# A nanobody against ribonuclease Sa

The starting design is a 126-residue nanobody that sits against the C-terminal stretch of a bacterial enzyme, guanyl-specific ribonuclease Sa.

Target: MRGDDRRGDAYPAFLPREAHDVLRRIAAGGPFDHRQDGSTFQNRENRLPKQPRGYYREYTVETPGSDDRGARRIVTGGDPPREYFYSDDHYRSFRRFDLAEGASR

Starting nanobody: QVQLVESGGGLVQAGGSLRLSCAASGRTSIIFAMGWFRQAPGKEREIVGAIDDFNGDTYYADSVRGRVTISRDYAQNTVYLQMNSLKPEDTAVYYCAATPLIIPLSSLSPSKIDYWGQGTQVTVSS

Structure prediction before any mutation:
């Protein structure tokens, strides 16, 4: 079967490959590489819909060649995660996504 | 990932009404906003209006404000464009559009749209 067993094919094309590892770690409950990973995303600028405190959590996505955390992030909503958002500009904008068909609902 | 299919286009006399439908299929849960763009011959594709998936907030371009309404049937993953008081200037191909990009609806432009329908022709005769 061509193309149906590739892990990259299960993720939206706009996600960098580094985001795939983070998503697997979120599903497994860790471990994470940065102490900020899994902490509450405050949504102070209201870029995402308003939700109770603690609903959103943030995770770092590695930027190859960067000597700091970079600007790439995943934000999840809900516990267990029901919503997923990706930002490559440090929370200035987001793209909504879900996981592969077997992982959602 | 997301497929959009428009229907409901056709020929209508000035002053008339027409309702366009756009059925979405595939990974529709990722959509933040759906809407309608149009392109008249020799002109650039322009927004008509949009509706978001979070609050159901709507935006309409000034050229159509007051004459169109966007609504959504969440159960059927379908967005409608009700157009009233049609003018010959409304003649265009109308495209359904969808994006997972979360930005103000008034900032949507063709370059920010991830998914397009095939388009449906609307012709308004005098």
């Amino acid at each position: 079967m061509r193309g149906d067993d590739r892990r990259g094919d299960a993720y939206p094309a706009f996600l960098p490959r580094e985001a795939h590892d983070v998503l697997r770690r979120i599903a497994a409950g860790g471990p994470f590489d940065h102490r900020q990973d899994g902490s509450t995303f405050q949504n102070r600028e209201n870029r995402l819909p308003k939700q109770p405190r603690g609903y959103y959590r943030e995770y770092t996505v590695e930027t190859p060649g960067s000597d700091d955390r970079g600007a790439r992030r995943i934000v999840t909503g809900g516990d267990p995660p029901r919503e997923y958002f990706y930002s490559d500009d440090h929370y200035r904008s987001f793209r909504r996504f879900d996981l592969a068909e077997g992982a959602s609902r | 990932q997301v497929q959009l299919v428009e229907s409901g286009g056709g020929l209508v006399q000035a002053g008339g009404s027409l309702r366009l439908s756009c059925a979405a299929s595939g990974r529709t849960s990722i959509i933040f906003a759906m809407g309608w763009f149009r392109q008249a011959p020799g002109k650039e594709r322009e927004i008509v209006g949009a509706i978001d998936d979070f609050n159901g907030d709507t935006y309409y371009a000034d050229s159509v404000r007051g004459r169109v309404t966007i609504s959504r049937d969440y159960a059927q993953n379908t967005v409608y464009l009700q157009m009233n008081s049609l003018k010959p200037e409304d003649t265009a191909v109308y495209y359904c559009a969808a994006t997972p990009l979360i930005i103000p609806l008034s900032s949507l432009s063709p370059s920010k749209i991830d998914y397009w329908g095939q388009g449906t022709q609307v012709t308004v005769s005098s």

Numbering is sequential along each chain, not by an antibody scheme. In the binder's CDR3, Pro100 and Ile102 pair their backbones with target Arg96 and Phe94, Leu101 rests on target Arg95, and Asp114 forms a salt bridge with that arginine. CDR1 lies along target residues 96 to 100. In CDR2, Asp53 pairs with target Arg96, and Phe54 leans on target Pro49.

All structures and binding outcomes here are computational estimates, and none has been measured. Each trial makes replacements in the binder and is compared with the reference, the best design so far.

## Around target Arg96 and Asp98

Trial 1 is p.Ile30Val, where the isoleucine packs against target Phe97 and Asp98. The predicted binding call is essentially no change, so the starting design remains the reference. Valine reaches the same residues, suggesting that isoleucine's extra carbon contributes little.

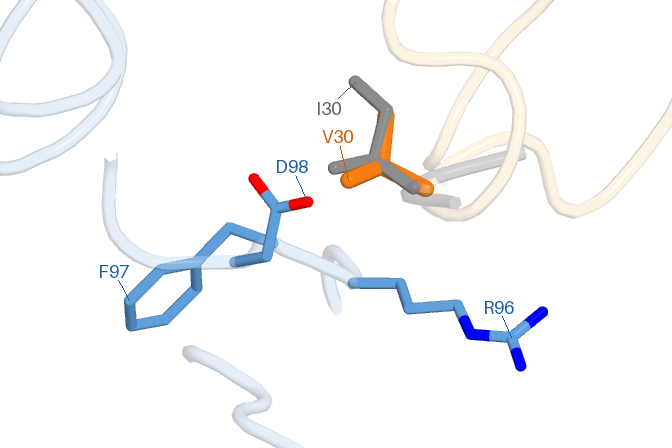
p.Ile30Val beside target Phe97 and Asp98, with the old side chain gray, the new one orange and target residues blue. Each close-up shows one of several predicted models, with close polar atoms joined by dashes; only those that persist from model to model count as bonds in the text.

Trial 2 combines p.Phe54Met, p.Thr99Ser and p.Ile102Lys. Phe54 touches target Pro49, Thr99 has no consistent partner, and Ile102 packs on target Phe85 alongside its backbone bond. This variant is predicted to bind far worse and is dropped. It has no reliable pose to inspect. Putting a charge against a phenylalanine could be costly, but the replacements cannot be judged separately.

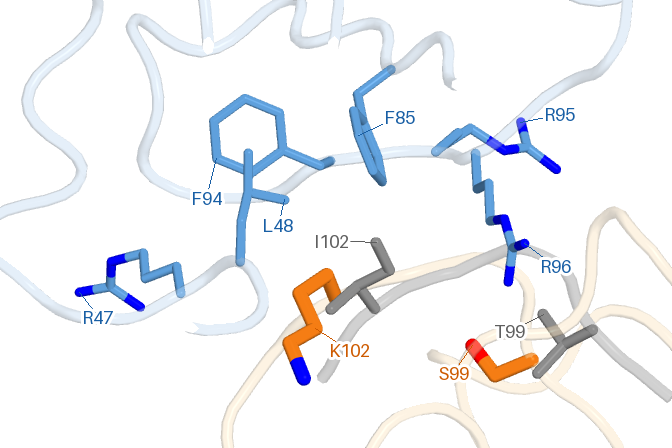
p.Ile102Lys and p.Thr99Ser, with target Leu48, Phe85, Phe94 and Arg96.

Trial 3, p.Asp53Leu, replaces the acid paired with target Arg96. In the model this hurts binding badly, and Asp53 stays. The complex has no well-defined arrangement. Leucine cannot balance the arginine's charge, so the missing salt bridge is the likely cause.

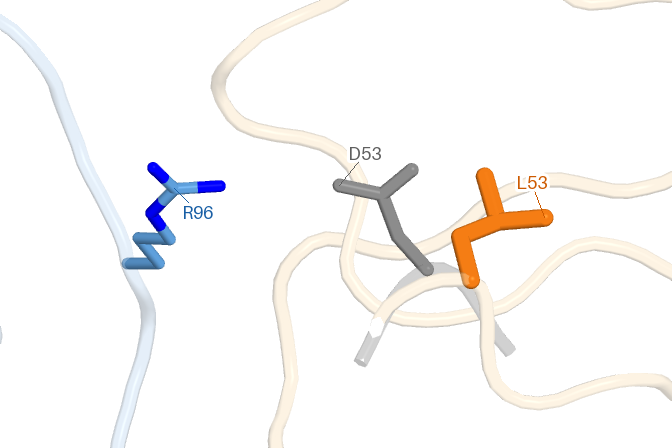
p.Asp53Leu beside target Arg96.

Trial 4 is p.Arg27Lys. The arginine forms a salt bridge with target Asp98, hydrogen-bonds to the backbone of target Leu99 and touches target Ala100. Following this replacement, the binder is expected to hold less tightly, and it is rejected. The pose is uncertain, but charge alone seems insufficient: lysine lacks the broad guanidinium group that can engage several acceptors at once.

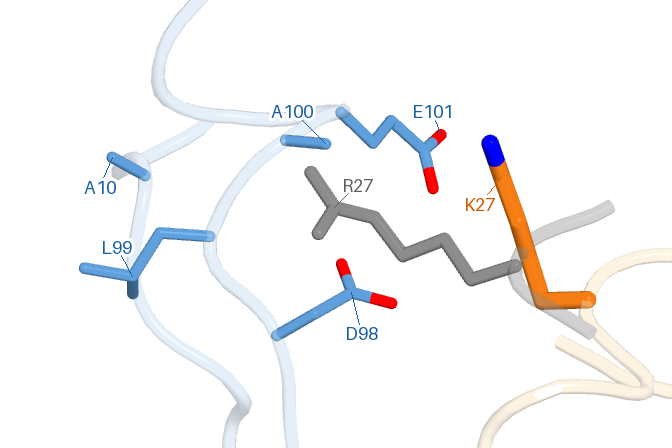
p.Arg27Lys near target Asp98, Leu99 and Ala100.

Trial 5 brings together p.Ile30Thr, p.Asp53Ser and p.Leu101Ser, at residues that meet target Phe97 and Asp98, Arg96, and Arg95, respectively. The computed call is a large loss, and none is kept. Again no dependable pose emerges. Removing Asp53 might suffice, given trial 3, although two hydrophobic side chains go with it.

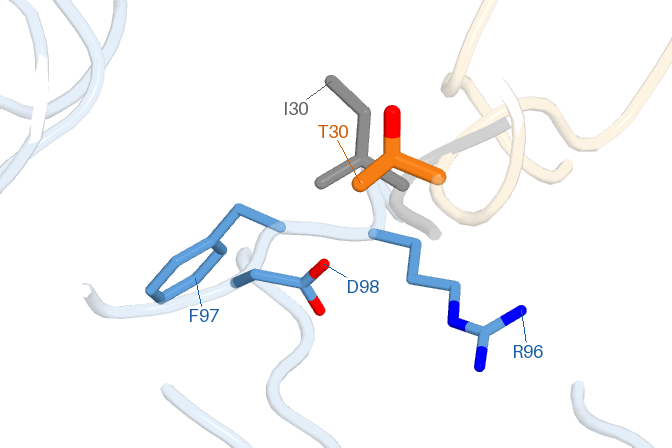
p.Ile30Thr with target Arg96, Phe97 and Asp98.

## The target's Pro49 loop and the CDR3 edge

Trial 6, p.Asn55Tyr, changes a CDR2 residue with no lasting target contact. The variant is predicted to bind better and becomes the reference. Tyr55 packs on target Pro49 and hydrogen-bonds to the backbone of target Lys50. Aromatic rings sit well against proline, and the longer side chain probably spans a gap that asparagine cannot. Elsewhere, binder Arg27 trades its packing on target Ala100 for a hydrogen bond to the backbone of target Asp98.

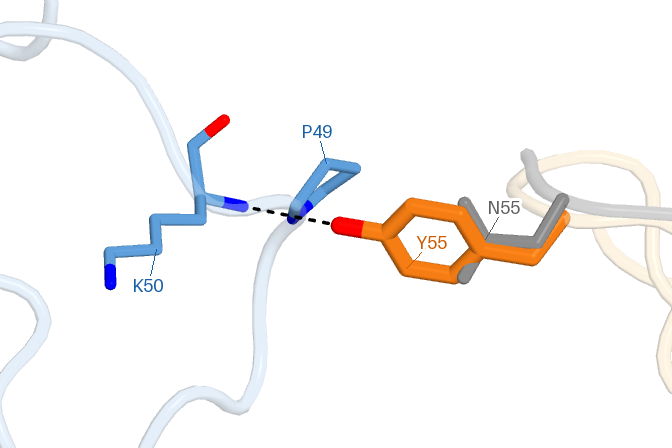
p.Asn55Tyr beside target Pro49 and Lys50.

Trial 7 is p.Leu101Ile, where the leucine lies against target Arg95. By prediction it neither helps nor hurts appreciably, so the reference stands. Isoleucine keeps the contact and binder Pro100 joins in, while binder Arg27 loses its bond to the backbone of target Asp98. These small changes may cancel.

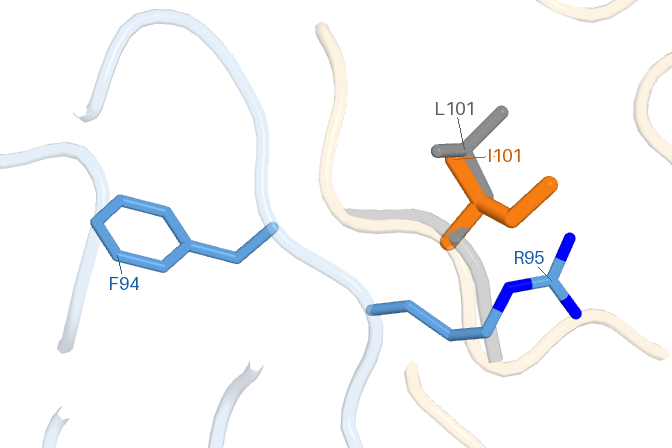
p.Leu101Ile with target Phe94 and Arg95.

Trial 8, p.Phe54Tyr, adds a hydroxyl to the ring on target Pro49. The binder is now expected to bind less tightly, and Phe54 is retained. Tyrosine keeps the packing and gains a hydrogen bond to target Gln51. Binder Arg27 gives up its bond to the backbone of target Asp98 and reaches target Ala10 and Pro12, while binder Pro100 meets target Phe14. The contacts do not explain the loss, but they show that an added hydrogen bond need not pay.

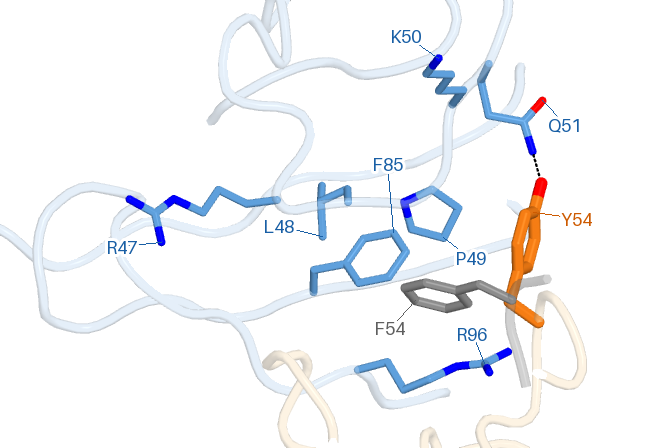
p.Phe54Tyr among target Leu48, Pro49, Lys50 and Gln51.

Trial 9 is p.Ile103Leu, at a residue that only grazes target Ser93. The modelled call is a loss, so it is discarded. Leucine finds no regular partner, and binder Tyr55 stops packing on target Pro49. Isoleucine's branching near the backbone may help shape CDR3, with effects beyond its own contacts.

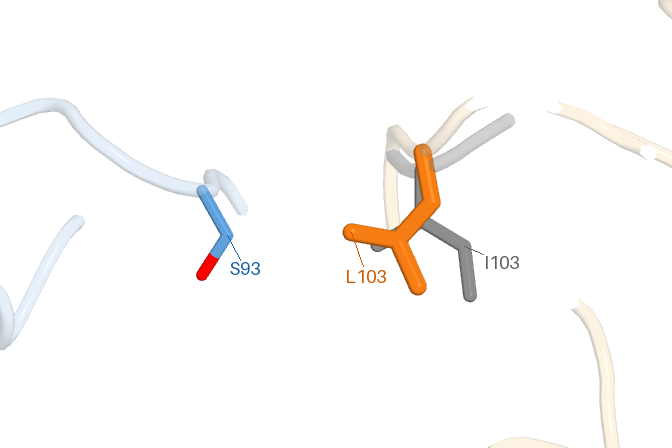
p.Ile103Leu near target Ser93.

Trial 10, p.Phe54Leu, puts an aliphatic side chain in place of the ring on target Pro49. This variant is predicted to bind worse and is set aside. Leucine still touches the proline, and new contacts appear with target Ala10, Pro12 and Phe14, but binder Tyr55 loses its bond to target Lys50. Taken with trial 8, this suggests that phenylalanine's particular shape suits the site.

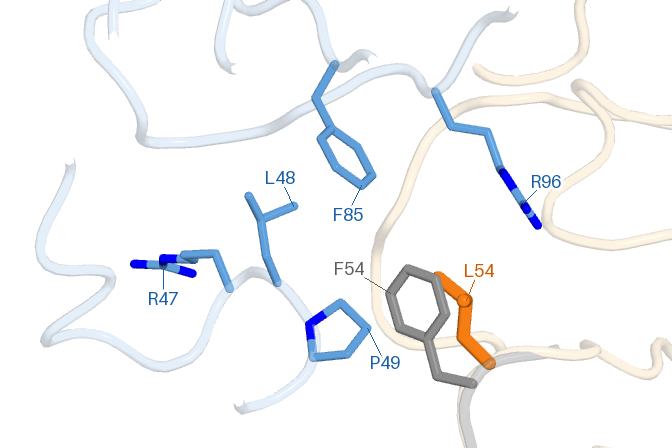
p.Phe54Leu with target Arg47, Leu48 and Pro49.

## The Phe94 to Arg96 segment and its flanks

Trial 11 is p.Pro100Phe, at the residue whose backbone pairs with target Arg96. It hurts binding in the calculation and is not adopted. Phenylalanine merely brushes target residues 94 to 96. The backbone bond is gone, as is binder Arg27's bond to the backbone of target Asp98. The rigid, bulky ring probably keeps the two chains from lying close.

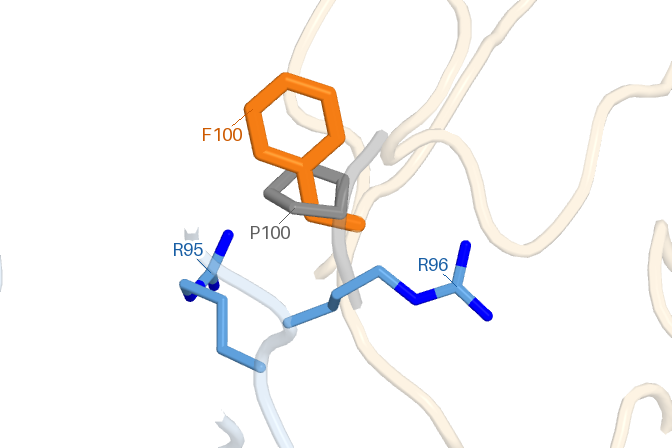
p.Pro100Phe beside target Arg95 and Arg96.

Trial 12 combines p.Arg27Lys, p.Ser29Ile and p.Ile102Phe. Arg27 and Ser29 both bond to target Asp98, and Ile102 nestles among target Leu48, Phe85 and Phe94. With these replacements the binder should, by prediction, bind far less tightly, so all are dropped. No trustworthy pose results. Lys27 is already unfavorable alone, and losing the serine hydroxyl or crowding the hydrophobic patch may add to the damage.

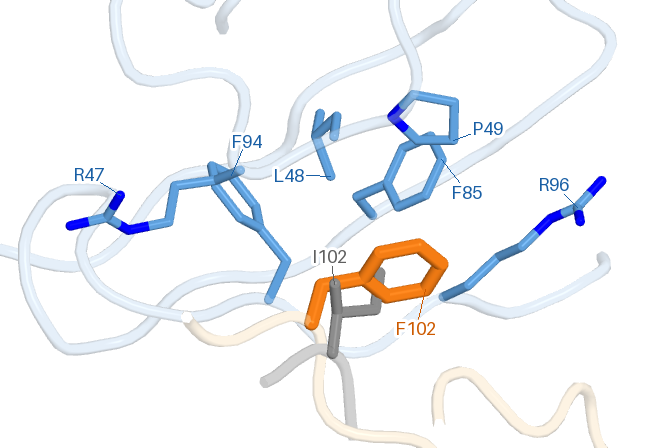
p.Ile102Phe among target Leu48, Phe85 and Phe94.

Trial 13, p.Tyr55Phe, removes the hydroxyl from the residue that meets target Pro49 and Lys50. The predicted call is a loss, and Tyr55 stays. Phenylalanine only skims target residues 46 to 49, with smaller contact changes around target Arg96 and Asp98. The hydroxyl appears to tether the ring where it can pack.

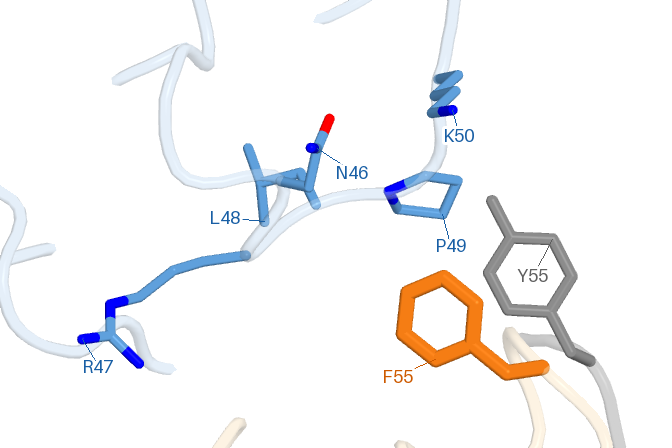
p.Tyr55Phe along target Asn46 to Lys50.

Trial 14 is p.Ile103His, again at the glancing contact with target Ser93. The variant binds worse in the model and is rejected. Histidine makes no persistent contact, and binder Arg27 gains a bond to the backbone of target Ala10. Neither explains the result, though it fits a shaping role for isoleucine.

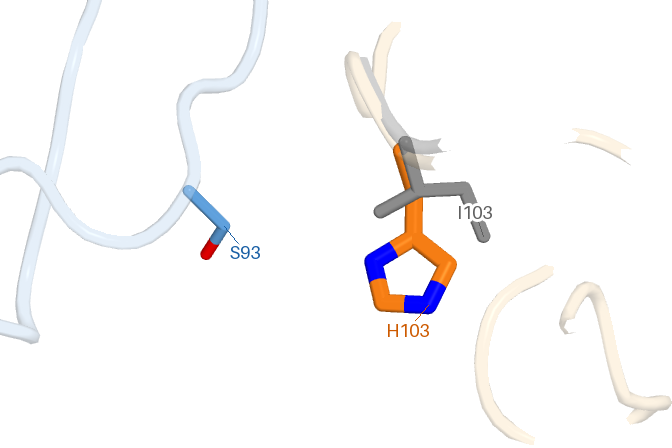
p.Ile103His near target Ser93.

## CDR1 and CDR3 along the target's C-terminal stretch

Trial 15 joins p.Ile31Phe, p.Pro100Arg and p.Pro104Lys. Ile31 and Pro100 hydrogen-bond through their backbones to target Arg96, while Pro104 has no steady partner. The set is computed to help binding and becomes the reference.

Phe31 keeps its backbone bond, and Lys104 also lacks a partner. Arg100 preserves the backbone pairing, adds a bond to the backbone of target Arg96, packs on target Phe14 and Arg95, and forms a salt bridge with target Glu101. Binder Arg27 and Ile30 also reach that glutamate, although CDR1 loses hydrogen bonds to target Asp98 and binder Asp114 loses its salt bridge. A flexible arginine may fit where phenylalanine does not, but the gain belongs to the three replacements together.

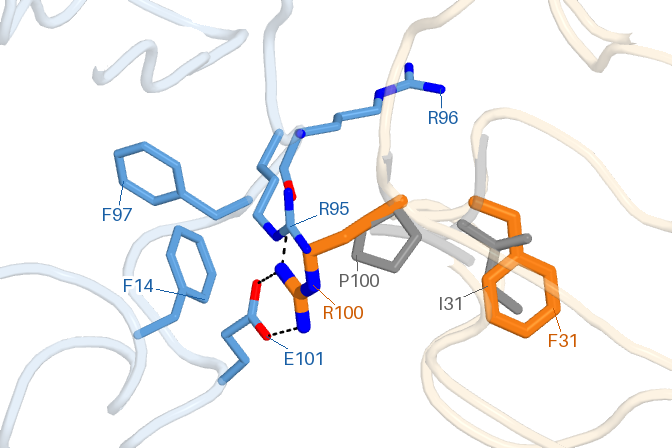
p.Pro100Arg and p.Ile31Phe with target Phe14, Arg95, Arg96 and Glu101.

Trial 16 tries p.Leu101Ile on this new background, where leucine still rests on target Arg95. The binder is now predicted to bind less tightly, so Leu101 remains. Isoleucine keeps the contact, leaving no visible explanation. The contrast with trial 7 suggests that its effect depends on the surrounding residues.

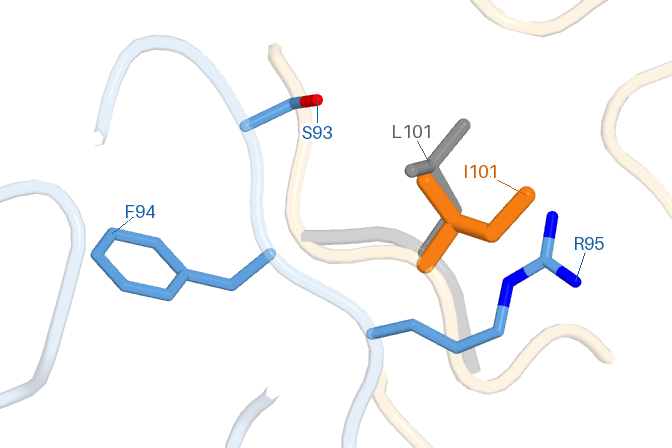
p.Leu101Ile with target Ser93, Phe94 and Arg95.

Trial 17 combines p.Arg27Ile, p.Phe31Trp and p.Tyr55Lys. Arg27 engages target Asp98, Ala100 and Glu101, Phe31 bonds to target Arg96, and Tyr55 holds target Pro49 and Lys50. The computed call is a loss, and the reference is unchanged. The pose shifts, with Ile27 and Lys55 out of steady contact and Trp31 packing on target Arg96. CDR3 gains contacts with target Ser93 and Arg95, but these apparently cannot offset the losses on both flanks.

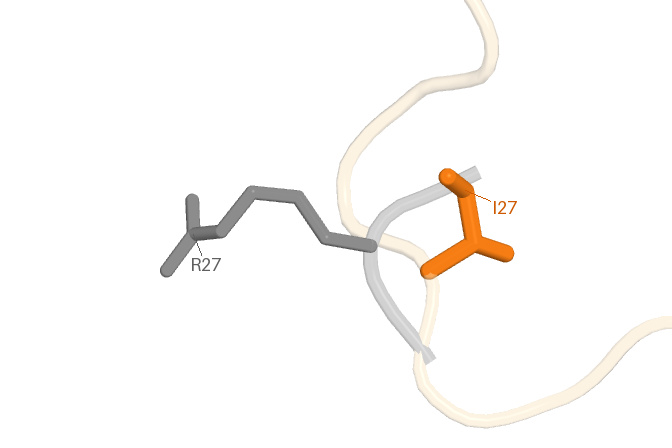
p.Arg27Ile, with the old binder laid onto the new pose and no target residue close enough to draw.

Trial 18, p.Ile102Val, shortens the side chain on target Phe85 and Phe94. This variant is expected to bind worse and is not kept. Valine retains both contacts and the backbone bond, and even touches target Leu48. It may fill the patch less snugly, though the contacts themselves show no deficit.

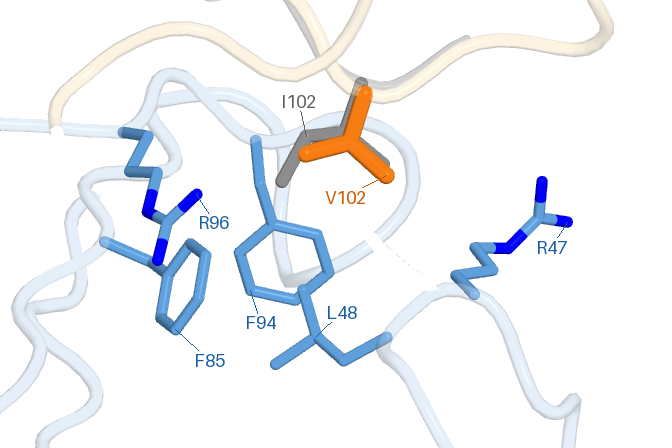
p.Ile102Val among target Leu48, Phe85 and Phe94.

Trial 19 is p.Ile30Glu, where the isoleucine now packs on target Phe97 and Glu101. It is predicted to help binding greatly and becomes the reference. The pose shifts, and Glu30 lies near target Asp98, a like-charge pairing that would normally be unfavorable. Binder Arg27 loses its salt bridge there, and binder Ser29 its bond to target Arg96. In CDR2, however, Phe54 gains target Leu48, while Tyr55 packs on target Asn46 and bonds to the backbone of target Leu48. The benefit probably comes from this reseating rather than from any contact of the glutamate.

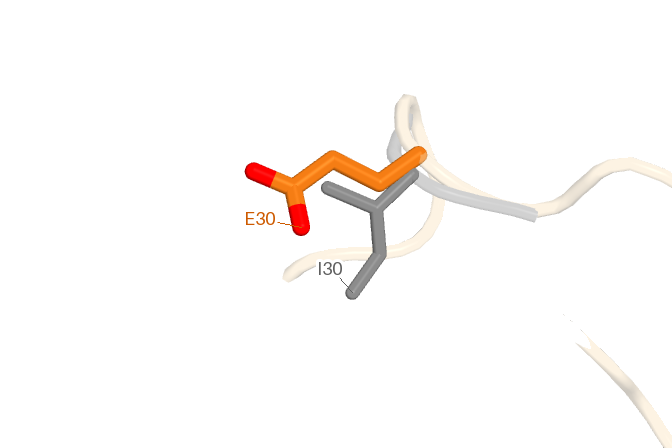
p.Ile30Glu, with the old binder laid onto the new pose and no target residue close enough to draw.

## What the target wants from a binder

The best design carries p.Ile30Glu, p.Ile31Phe, p.Asn55Tyr, p.Pro100Arg and p.Pro104Lys. It has a confidently modelled interface and is predicted to bind far better than the start.

Final nanobody: QVQLVESGGGLVQAGGSLRLSCAASGRTSEFFAMGWFRQAPGKEREIVGAIDDFYGDTYYADSVRGRVTISRDYAQNTVYLQMNSLKPEDTAVYYCAATRLIIKLSSLSPSKIDYWGQGTQVTVSS

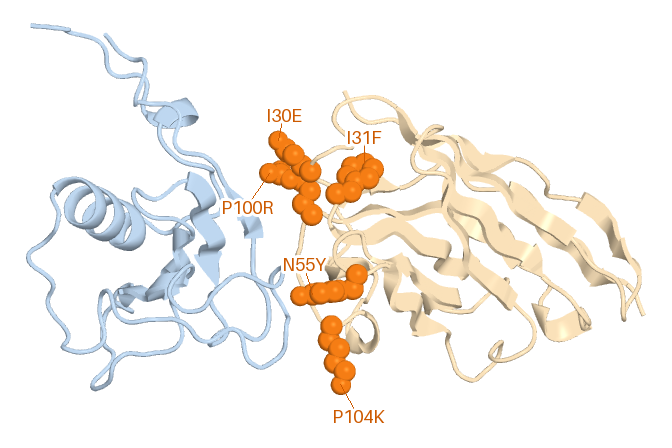
The final complex, with the target pale blue, the binder pale orange and side chains that differ from the start as orange spheres.

The predictions favor a binder anchored by CDR3 and CDR2. In CDR3, Ile102 pairs its backbone with target Phe94 and packs among target Arg47, Leu48, Phe85 and Phe94. Leu101 and Ile103 cover target Ser93, and Leu101 also packs on target Arg95, whose charge Asp114 meets in the final pose. Medium-sized aliphatic side chains suit positions 101 to 103, and even conservative swaps can cost.

In CDR2, the predictions favor a plain aromatic ring at position 54, against target Leu48 and Pro49. Position 55 is best served by tyrosine, whose hydroxyl can reach the backbone of the target's loop.

The other preferences depend more on pose. Asp53 and Arg27 matter in the starting arrangement and are prudent to keep, although neither is among the final interface's main contacts. Phe31, Arg100 and Lys104 are supported only as a set. Glu30 seems to act by repositioning the binder, so it is no general argument for placing acids together.

The predictions argue against phenylalanine at binder position 100, a smaller side chain at 102, leucine or histidine at 103, adding a hydroxyl at 54, and removing the one at 55.